# Changes to a minibinder for an Arthrobacter DUF6314 protein

The target was a DUF6314 domain-containing protein from Arthrobacter.

Target sequence: MDETAPGSLGVEDPIAFLTGVWWTERRLLDRASGISGTFSGLTTFTPDSDGLAWVEEGTACWPHFQAPASRTYRVSAVGATMIVRFPDQRVLCRLDLRSGQAQDVHGCPLDTYRVAFHIRAADAIEYSWDVTGPAKDHFLSTRLTRLR

Starting binder sequence: MKKYKVKIENLPEEVQNMLKEYKIKGVLELILDEENELNKKIKVKAEENENGKLILKFTITDDDGMTMELEPVEVEAEEI

This is the structural model for those sequences.
Amino acid sequence: MDETAPGSLGVEDPIAFLTGVWWTERRLLDRASGISGTFSGLTTFTPDSDGLAWVEEGTACWPHFQAPASRTYRVSAVGATMIVRFPDQRVLCRLDLRSGQAQDVHGCPLDTYRVAFHIRAADAIEYSWDVTGPAKDHFLSTRLTRLR
Amino acid sequence: MKKYKVKIENLPEEVQNMLKEYKIKGVLELILDEENELNKKIKVKAEENENGKLILKFTITDDDGMTMELEPVEVEAEEI
């Protein structure tokens, strides 16, 4: 059970809330190997005809290399529920942001992807992915801080 | 269609370590001017420069769609 701690902000209009540019810090932990990495950069939510383009651009750092890195998702909304899709339109998750906290589970035949998404304030979001499966065991934790 | 053999030991150490982490070792056989899929996560495009060496551009894509593009590397290679 998540704490109903102070610092949760309910959102009725995900598109309007997310739109903008967010500083992004992510920690990546591969639990199978114990190796960790980071990502830092920008997340930009840009409105278009179908919702939002969710674009991440920055630098990924692992103990043995670092590289420019990017990732793109699509966001649409039904009421207060944001629907996140891959660029090929497959649904990744659905997150009802009315309370400011949401969770979902995306199942593949072998792997389980659990997302937790928490709007802490008008300028602060935290979310995580917990991935488990026969060949996967990793945790990604991301913090977004609004820049504009 | 030109093919080249690239010994991984001739690549920069950082690239060798990355390939080792993704369980790729030994020799790469690359088709020039095409995107070569080394495994599900790593692709490399090989282009020839004016000196007859290869410029290799590695791209890593993880399962959640994060794409990492490594700095291009120059390497001497043996035409097959």

All structures and outcomes described here were predicted by computation, and none was measured experimentally.

## E21Y and E69G

The starting binder, which served as the first working design, received E21Y and E69G. Its E21, in the first helix, hydrogen-bonded to target H64, while E69, in the sixth strand, paired backbone to backbone with target P68. Given these changes, predicted binding stayed level. Y21 hydrogen-bonded to target D30 and leaned on I35, and G69 preserved the backbone pairing. Neither change was kept.

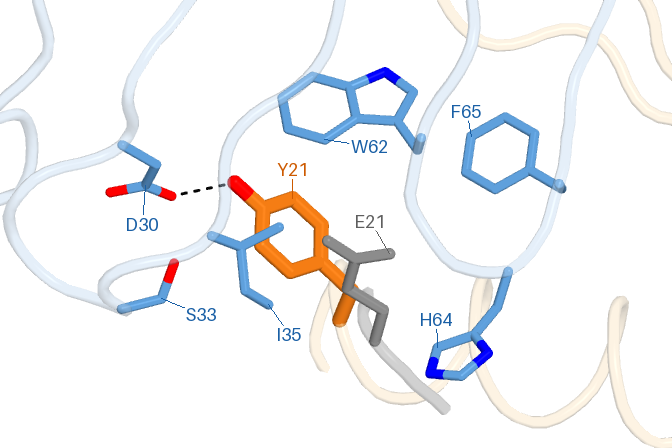
E21Y is shown near target D30, I35 and H64, with the old side chain gray, the new one orange and target residues blue. Only one of the repeated predictions is pictured each time, with dashes for its possible hydrogen bonds; the text goes by what most predictions agree on, which may be fewer bonds.

## E69N

E69N altered only the strand residue paired with target P68. The takeaway was that modelled binding held steady. N69 made the same backbone hydrogen bond, which suggested that side-chain identity mattered little here. E69 was retained.

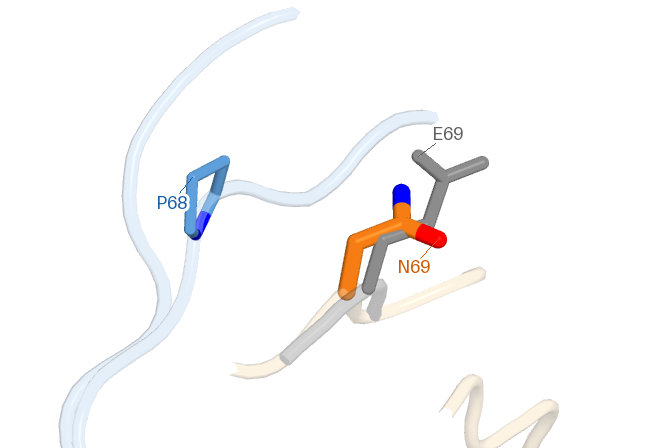
E69N is shown beside target P68.

## D63Y and L70W

These changes enlarged two binder loop residues: D63, which formed a salt bridge with target K136, and L70, which rested against target F65. Following them, predicted binding was essentially unaltered. Y63 reached target L28, W62, H138 and L140 and hydrogen-bonded to D30, while W70 met F65 and A67. Neighboring contacts shifted, and binder D64 lost its salt bridge to target R71. Gains and losses may have cancelled, and the pair was set aside.

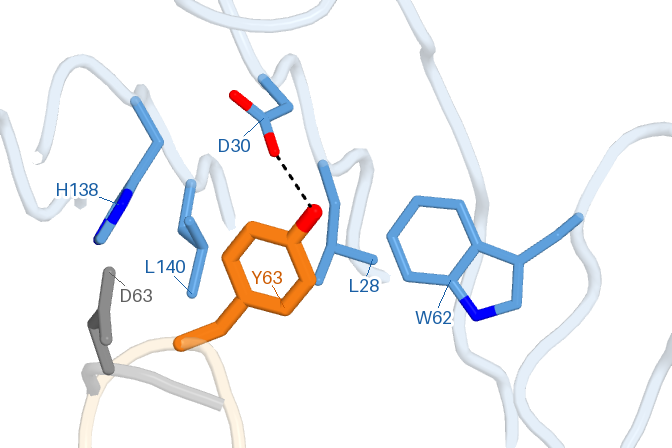
D63Y is shown among target L28, D30, W62, H138 and L140, with the old binder laid onto the new pose.

## M68D

M68D placed a charge on the sixth strand, where methionine had nestled against target A60 and A69. Relative to the working design, it greatly weakened the predicted association, and no reliable bound arrangement emerged. Aspartate probably could neither match methionine's fit on this nonpolar surface nor offset the cost of shedding water. M68 stayed.

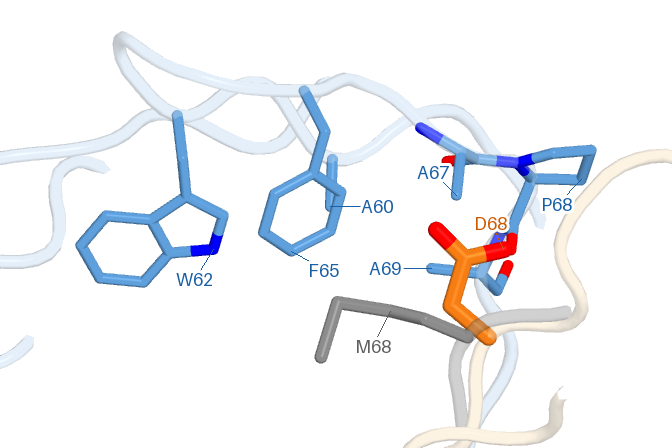
M68D is laid onto the earlier design's pose near target A60, F65 and A69.

## T67I

Binder T67 paired through its backbone with target S70. With T67I, computed binding improved. I67 kept that pairing without adding contacts, and binder D64 lost its salt bridge to target R71, so the contacts did not explain the gain. Isoleucine, branched at the β-carbon like threonine but more hydrophobic, may have stabilized the strand. T67I entered the working design.

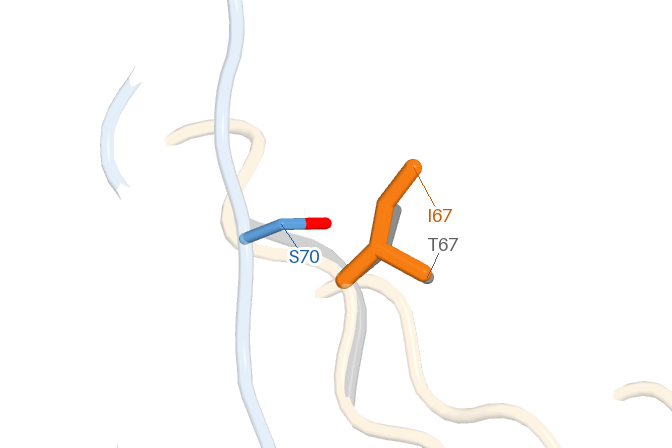
T67I is shown beside target S70.

## G65L

G65L added a side chain to the sixth strand where glycine only grazed target S70 and R71. Predicted binding dropped sharply, and the binder could not be placed with confidence. Glycine probably allowed a close approach, or a backbone conformation, that residues with side chains could not manage. The change was discarded.

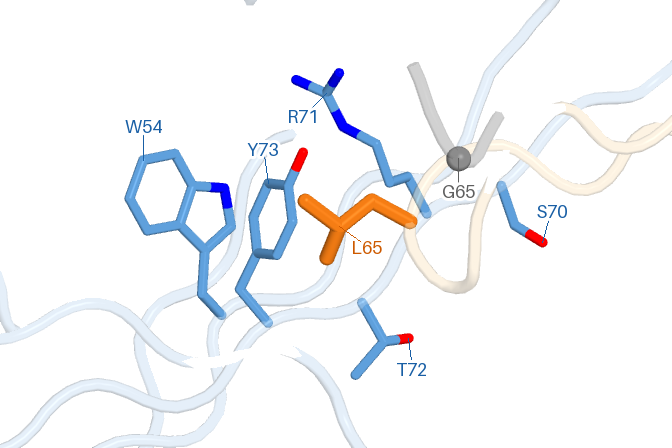
G65L is laid onto the earlier design's pose near target S70, R71 and Y73.

## M18Y and D64S

Binder M18, in the first helix, touched target F65. In the working design, loop residue D64 made backbone hydrogen bonds with target R71 and Y73, hydrogen-bonded to H138 and contacted L140. With M18Y and D64S together, modelled binding deteriorated. Y18 still met F65, but S64 retained only the links to R71 and L140. Binder N17, I60 and L70 also lost their hold on target H64 or F65. Either change could have been responsible, and both were dropped.

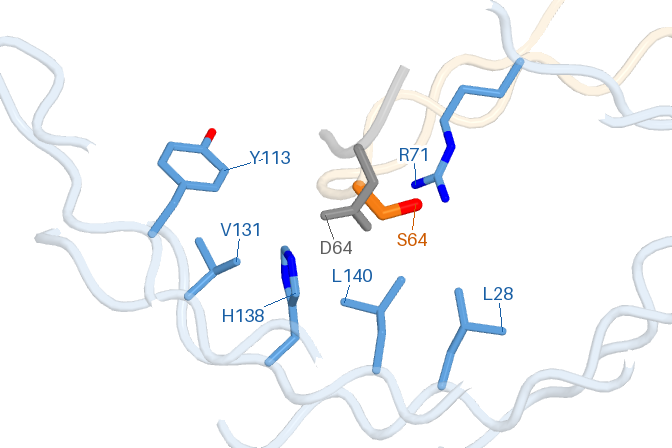
D64S is shown near target R71, H138 and L140.

## E14H

E14, in the binder's first helix, lay against target F65 and hydrogen-bonded to the backbone of Q66. Following E14H, predicted binding was about the same. H14 merely brushed target H64, implying that the glutamate's contacts were dispensable. The working design kept E14.

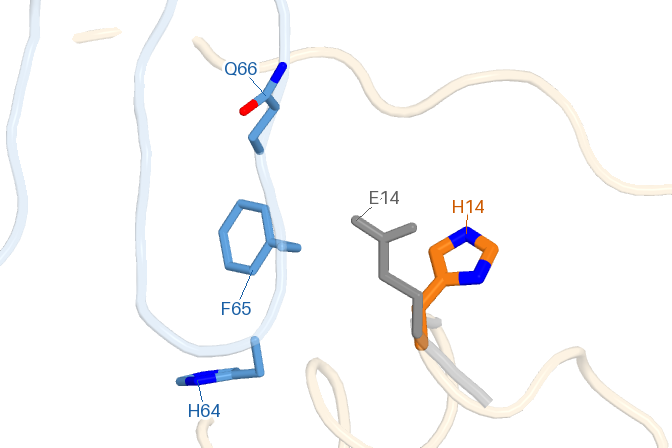
E14H is shown near target H64, F65 and Q66.

## I67F

I67F put an aromatic ring on the strand residue paired with target S70. It severely weakened the modelled association, leaving the complex uncertain. Hydrophobicity alone was apparently insufficient: phenylalanine is bulkier than threonine or isoleucine and lacks their β-branch, so it may have disturbed the strand. I67 remained.

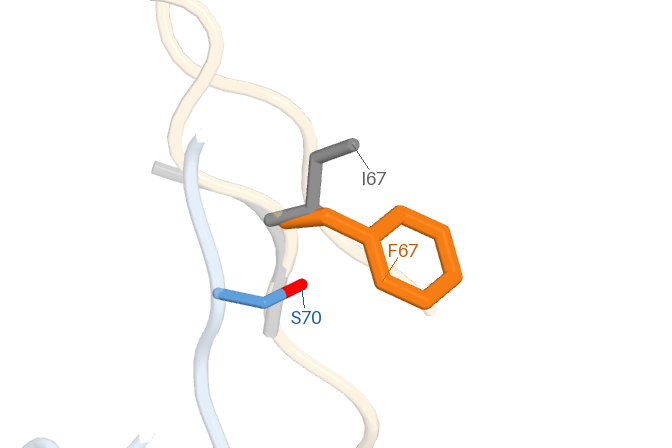
I67F is shown beside target S70.

## M68F

In the working design, M68 contacted target A60, F65 and A69. With M68F, predicted binding suffered heavily, and no dependable binding geometry was found. Since a charged residue and a nonpolar ring had both fared badly, the site probably required methionine's slender, flexible shape. M68 was retained.

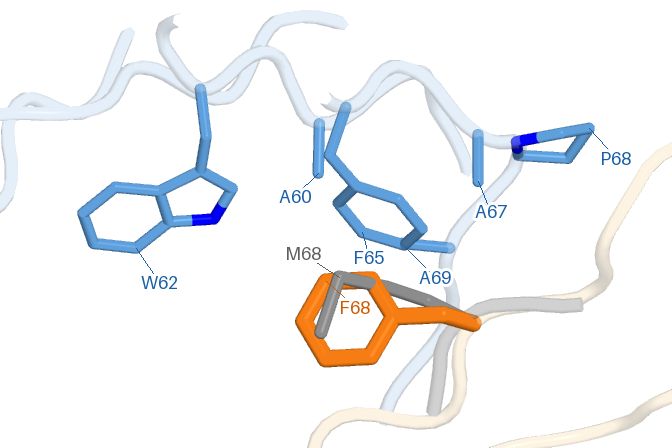
M68F is shown near target A60, W62, F65 and A69.

## E14F and G65S

E14F replaced the helix residue touching target F65 and Q66, and G65S replaced the glycine skirting target S70 and R71. Given both, computed binding fell steeply, and the binder's position became unclear. The earlier G65L result cast suspicion on the serine, although this design could not separate the changes. Neither was carried forward.

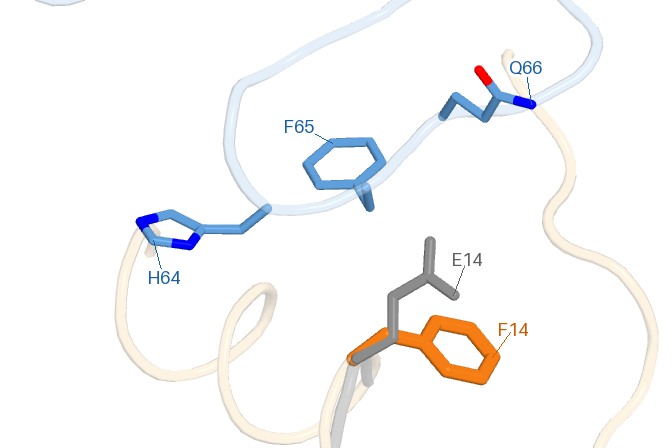
E14F is laid onto the earlier design's pose near target H64, F65 and Q66.

## E21Y

E21Y was now made alone, in a working design whose E21 only skimmed target I35, H64 and F65. The predicted result was improved binding. Y21 hydrogen-bonded to target D30 and settled against I35 and H64, its ring probably covering surface that glutamate had left open. The earlier level result could have reflected either the accompanying E69G or the absence of T67I. E21Y joined the working design.

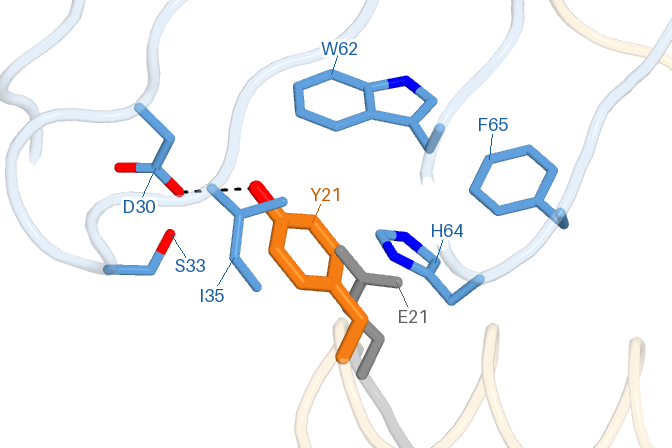
E21Y is shown among target D30, I35, H64 and F65.

## I60N

Binder I60, in the fifth strand, pressed against target F65. Following I60N, predicted binding was reduced. N60 scarcely reached the ring, and its polar amide was probably a poor substitute for isoleucine's snug hydrocarbon fit. I60 stayed.

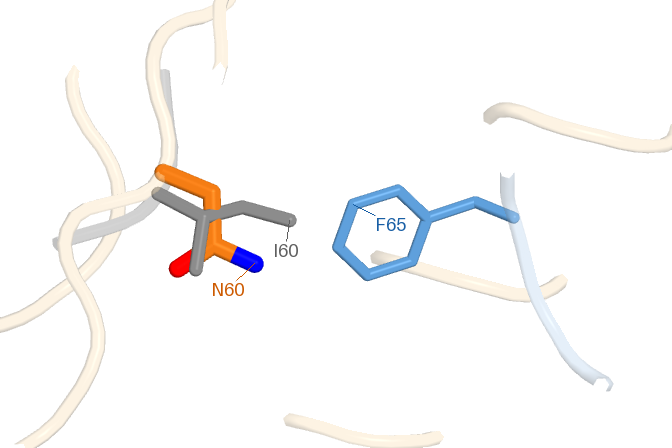
I60N is shown beside target F65.

## I60F

I60F offered target F65 an aromatic neighbor in place of the same isoleucine. Relative to the working design, it weakened the predicted association drastically. F60 made no lasting contact with the target, and binder L70 also lost F65. The ring may have crowded the side chains around it, suggesting that shape mattered here as well as hydrophobicity. The change was rejected.

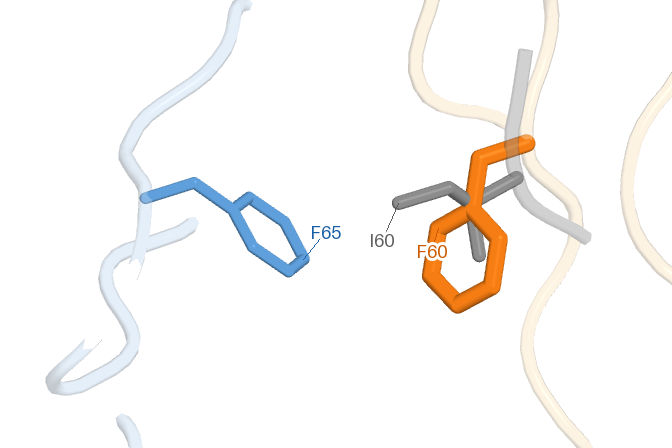
I60F is shown with target F65.

## E14W

E14W installed a large ring where the binder's glutamate met target F65 and the Q66 backbone. Modelled binding suffered. W14 made only glancing contact with target H64 and F65. Histidine had given up the same glutamate contacts without penalty, so tryptophan's bulk was the likelier cause. E14 remained.

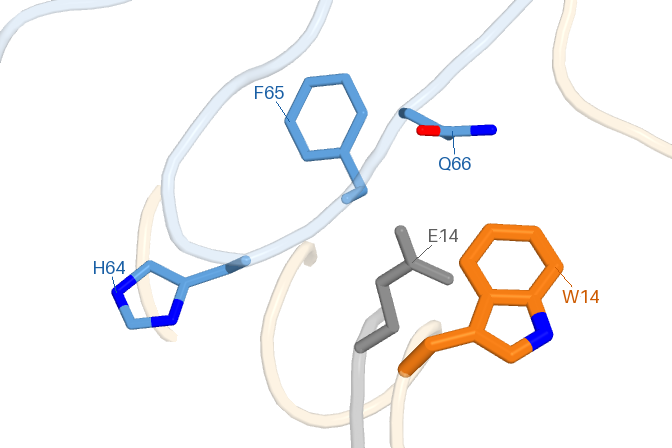
E14W is shown near target H64, F65 and Q66.

## G65S

G65S was made alone at the glycine bordering target S70 and R71. Predicted binding dropped sharply. S65 lightly touched those residues and F86, while binder D64 lost its hydrogen bond to target H138. Even a small side chain seemed to disturb this stretch, which could also account for the result of E14F with G65S. Glycine was kept.

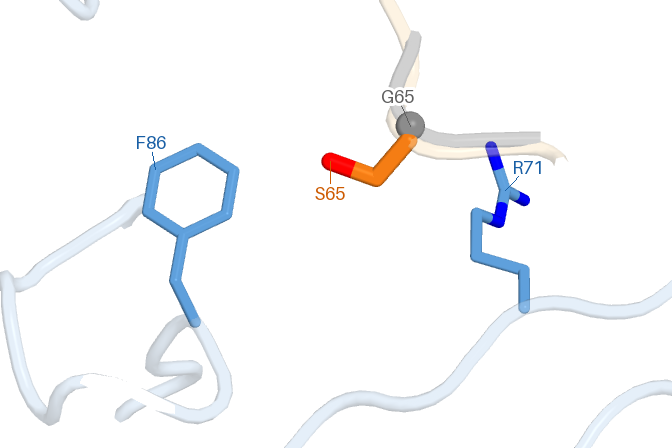
G65S is shown near target R71 and F86.

## D63P and L70F

In the working design's loops, D63 touched target K136, and L70 touched target F65 and A67. With D63P and L70F, computed binding improved. P63 lay against target W62, which binder D62 now also contacted and hydrogen-bonded. F70 kept leucine's partners. Binder Y21 moved from target D30 and I35 to F65, and binder D64 lost its hydrogen bond to target H138. Proline may have stiffened the loop, and phenylalanine may have fitted F65 better, but neither change was isolated. Both were adopted.

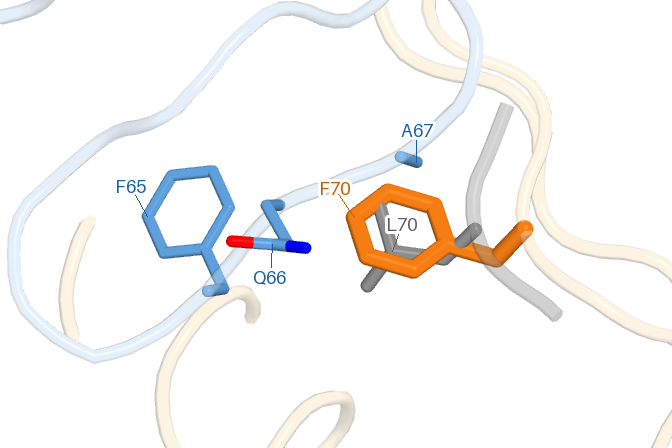
L70F is shown near target F65, Q66 and A67.

## M66L

Binder M66, in the sixth strand, lay among target F39, A69, S70 and R71. Following M66L, predicted binding was practically unaltered. L66 kept all these contacts except S70, suggesting that a similarly sized aliphatic residue sufficed. The working design retained M66.

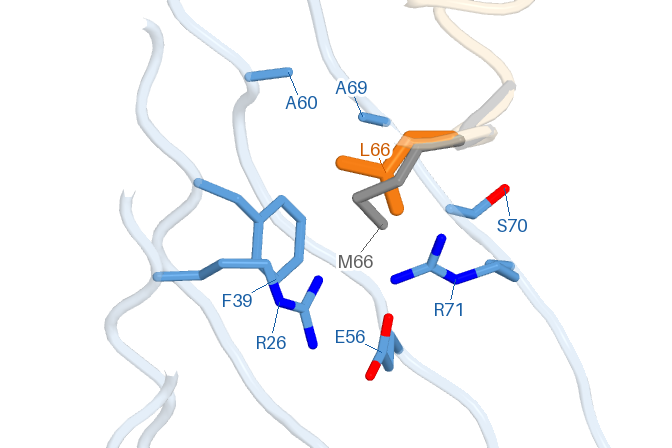
M66L is shown among target F39, A69, S70 and R71.

## N17H and M66L

The same M66L change near target F39 was combined with N17H, at a helix residue touching target H64. Together they did not appreciably alter the modelled association. H17 still met H64, and L66 again contacted target F39, A69 and R71. Both changes appeared tolerated, but neither was kept.

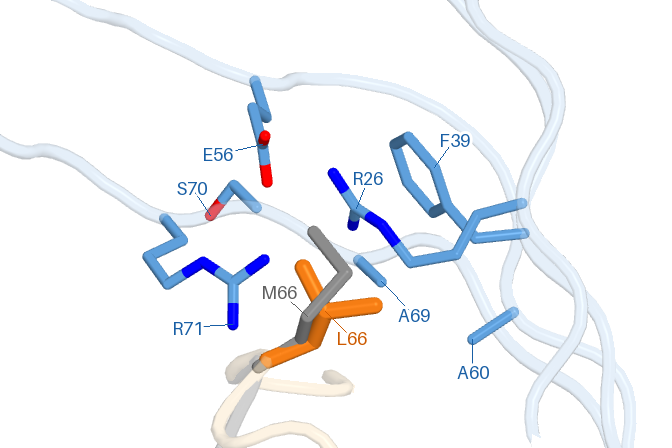
M66L, here combined with N17H, is shown near target F39, A69 and R71.

## What the predictions favored

The best design carried E21Y, D63P, T67I and L70F. It was predicted to bind far better than the starting binder, with a confidently modelled interface.

Final binder sequence: MKKYKVKIENLPEEVQNMLKYYKIKGVLELILDEENELNKKIKVKAEENENGKLILKFTITDPDGMIMEFEPVEVEAEEI

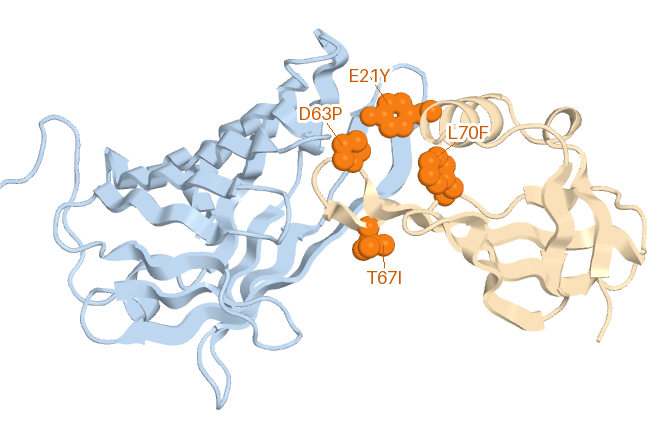
The final complex is shown with the target pale blue, the binder pale orange and side chains differing from the start as orange spheres.

The predictions favored a binder strand paired with target S70 and P68 through the backbones of binder positions 67 and 69. Position 67 did best with β-branched isoleucine, whereas 69 tolerated different side chains. Along that strand, the binder needed glycine at 65, methionine or leucine at 66 against target F39, and flexible methionine at 68 against target A60, W62 and F65.

Target F65 was the other focus, surrounded by binder E14, M18, Y21, I60, M68 and F70, with N17 on neighboring target H64. Tyrosine was favored at 21 and isoleucine at 60. Proline at 63, beside target W62, was favored in combination with phenylalanine at 70. Binder D64 completed the interface with salt bridges to target R26 and R71, although its own contribution was never isolated.

The predictions argued against side chains at binder position 65, aspartate at 68, asparagine at 60, tryptophan at 14, and phenylalanine at 60, 67 or 68. This target appeared to want closely fitted nonpolar side chains around an undisturbed strand pairing, with little room for extra bulk at the center.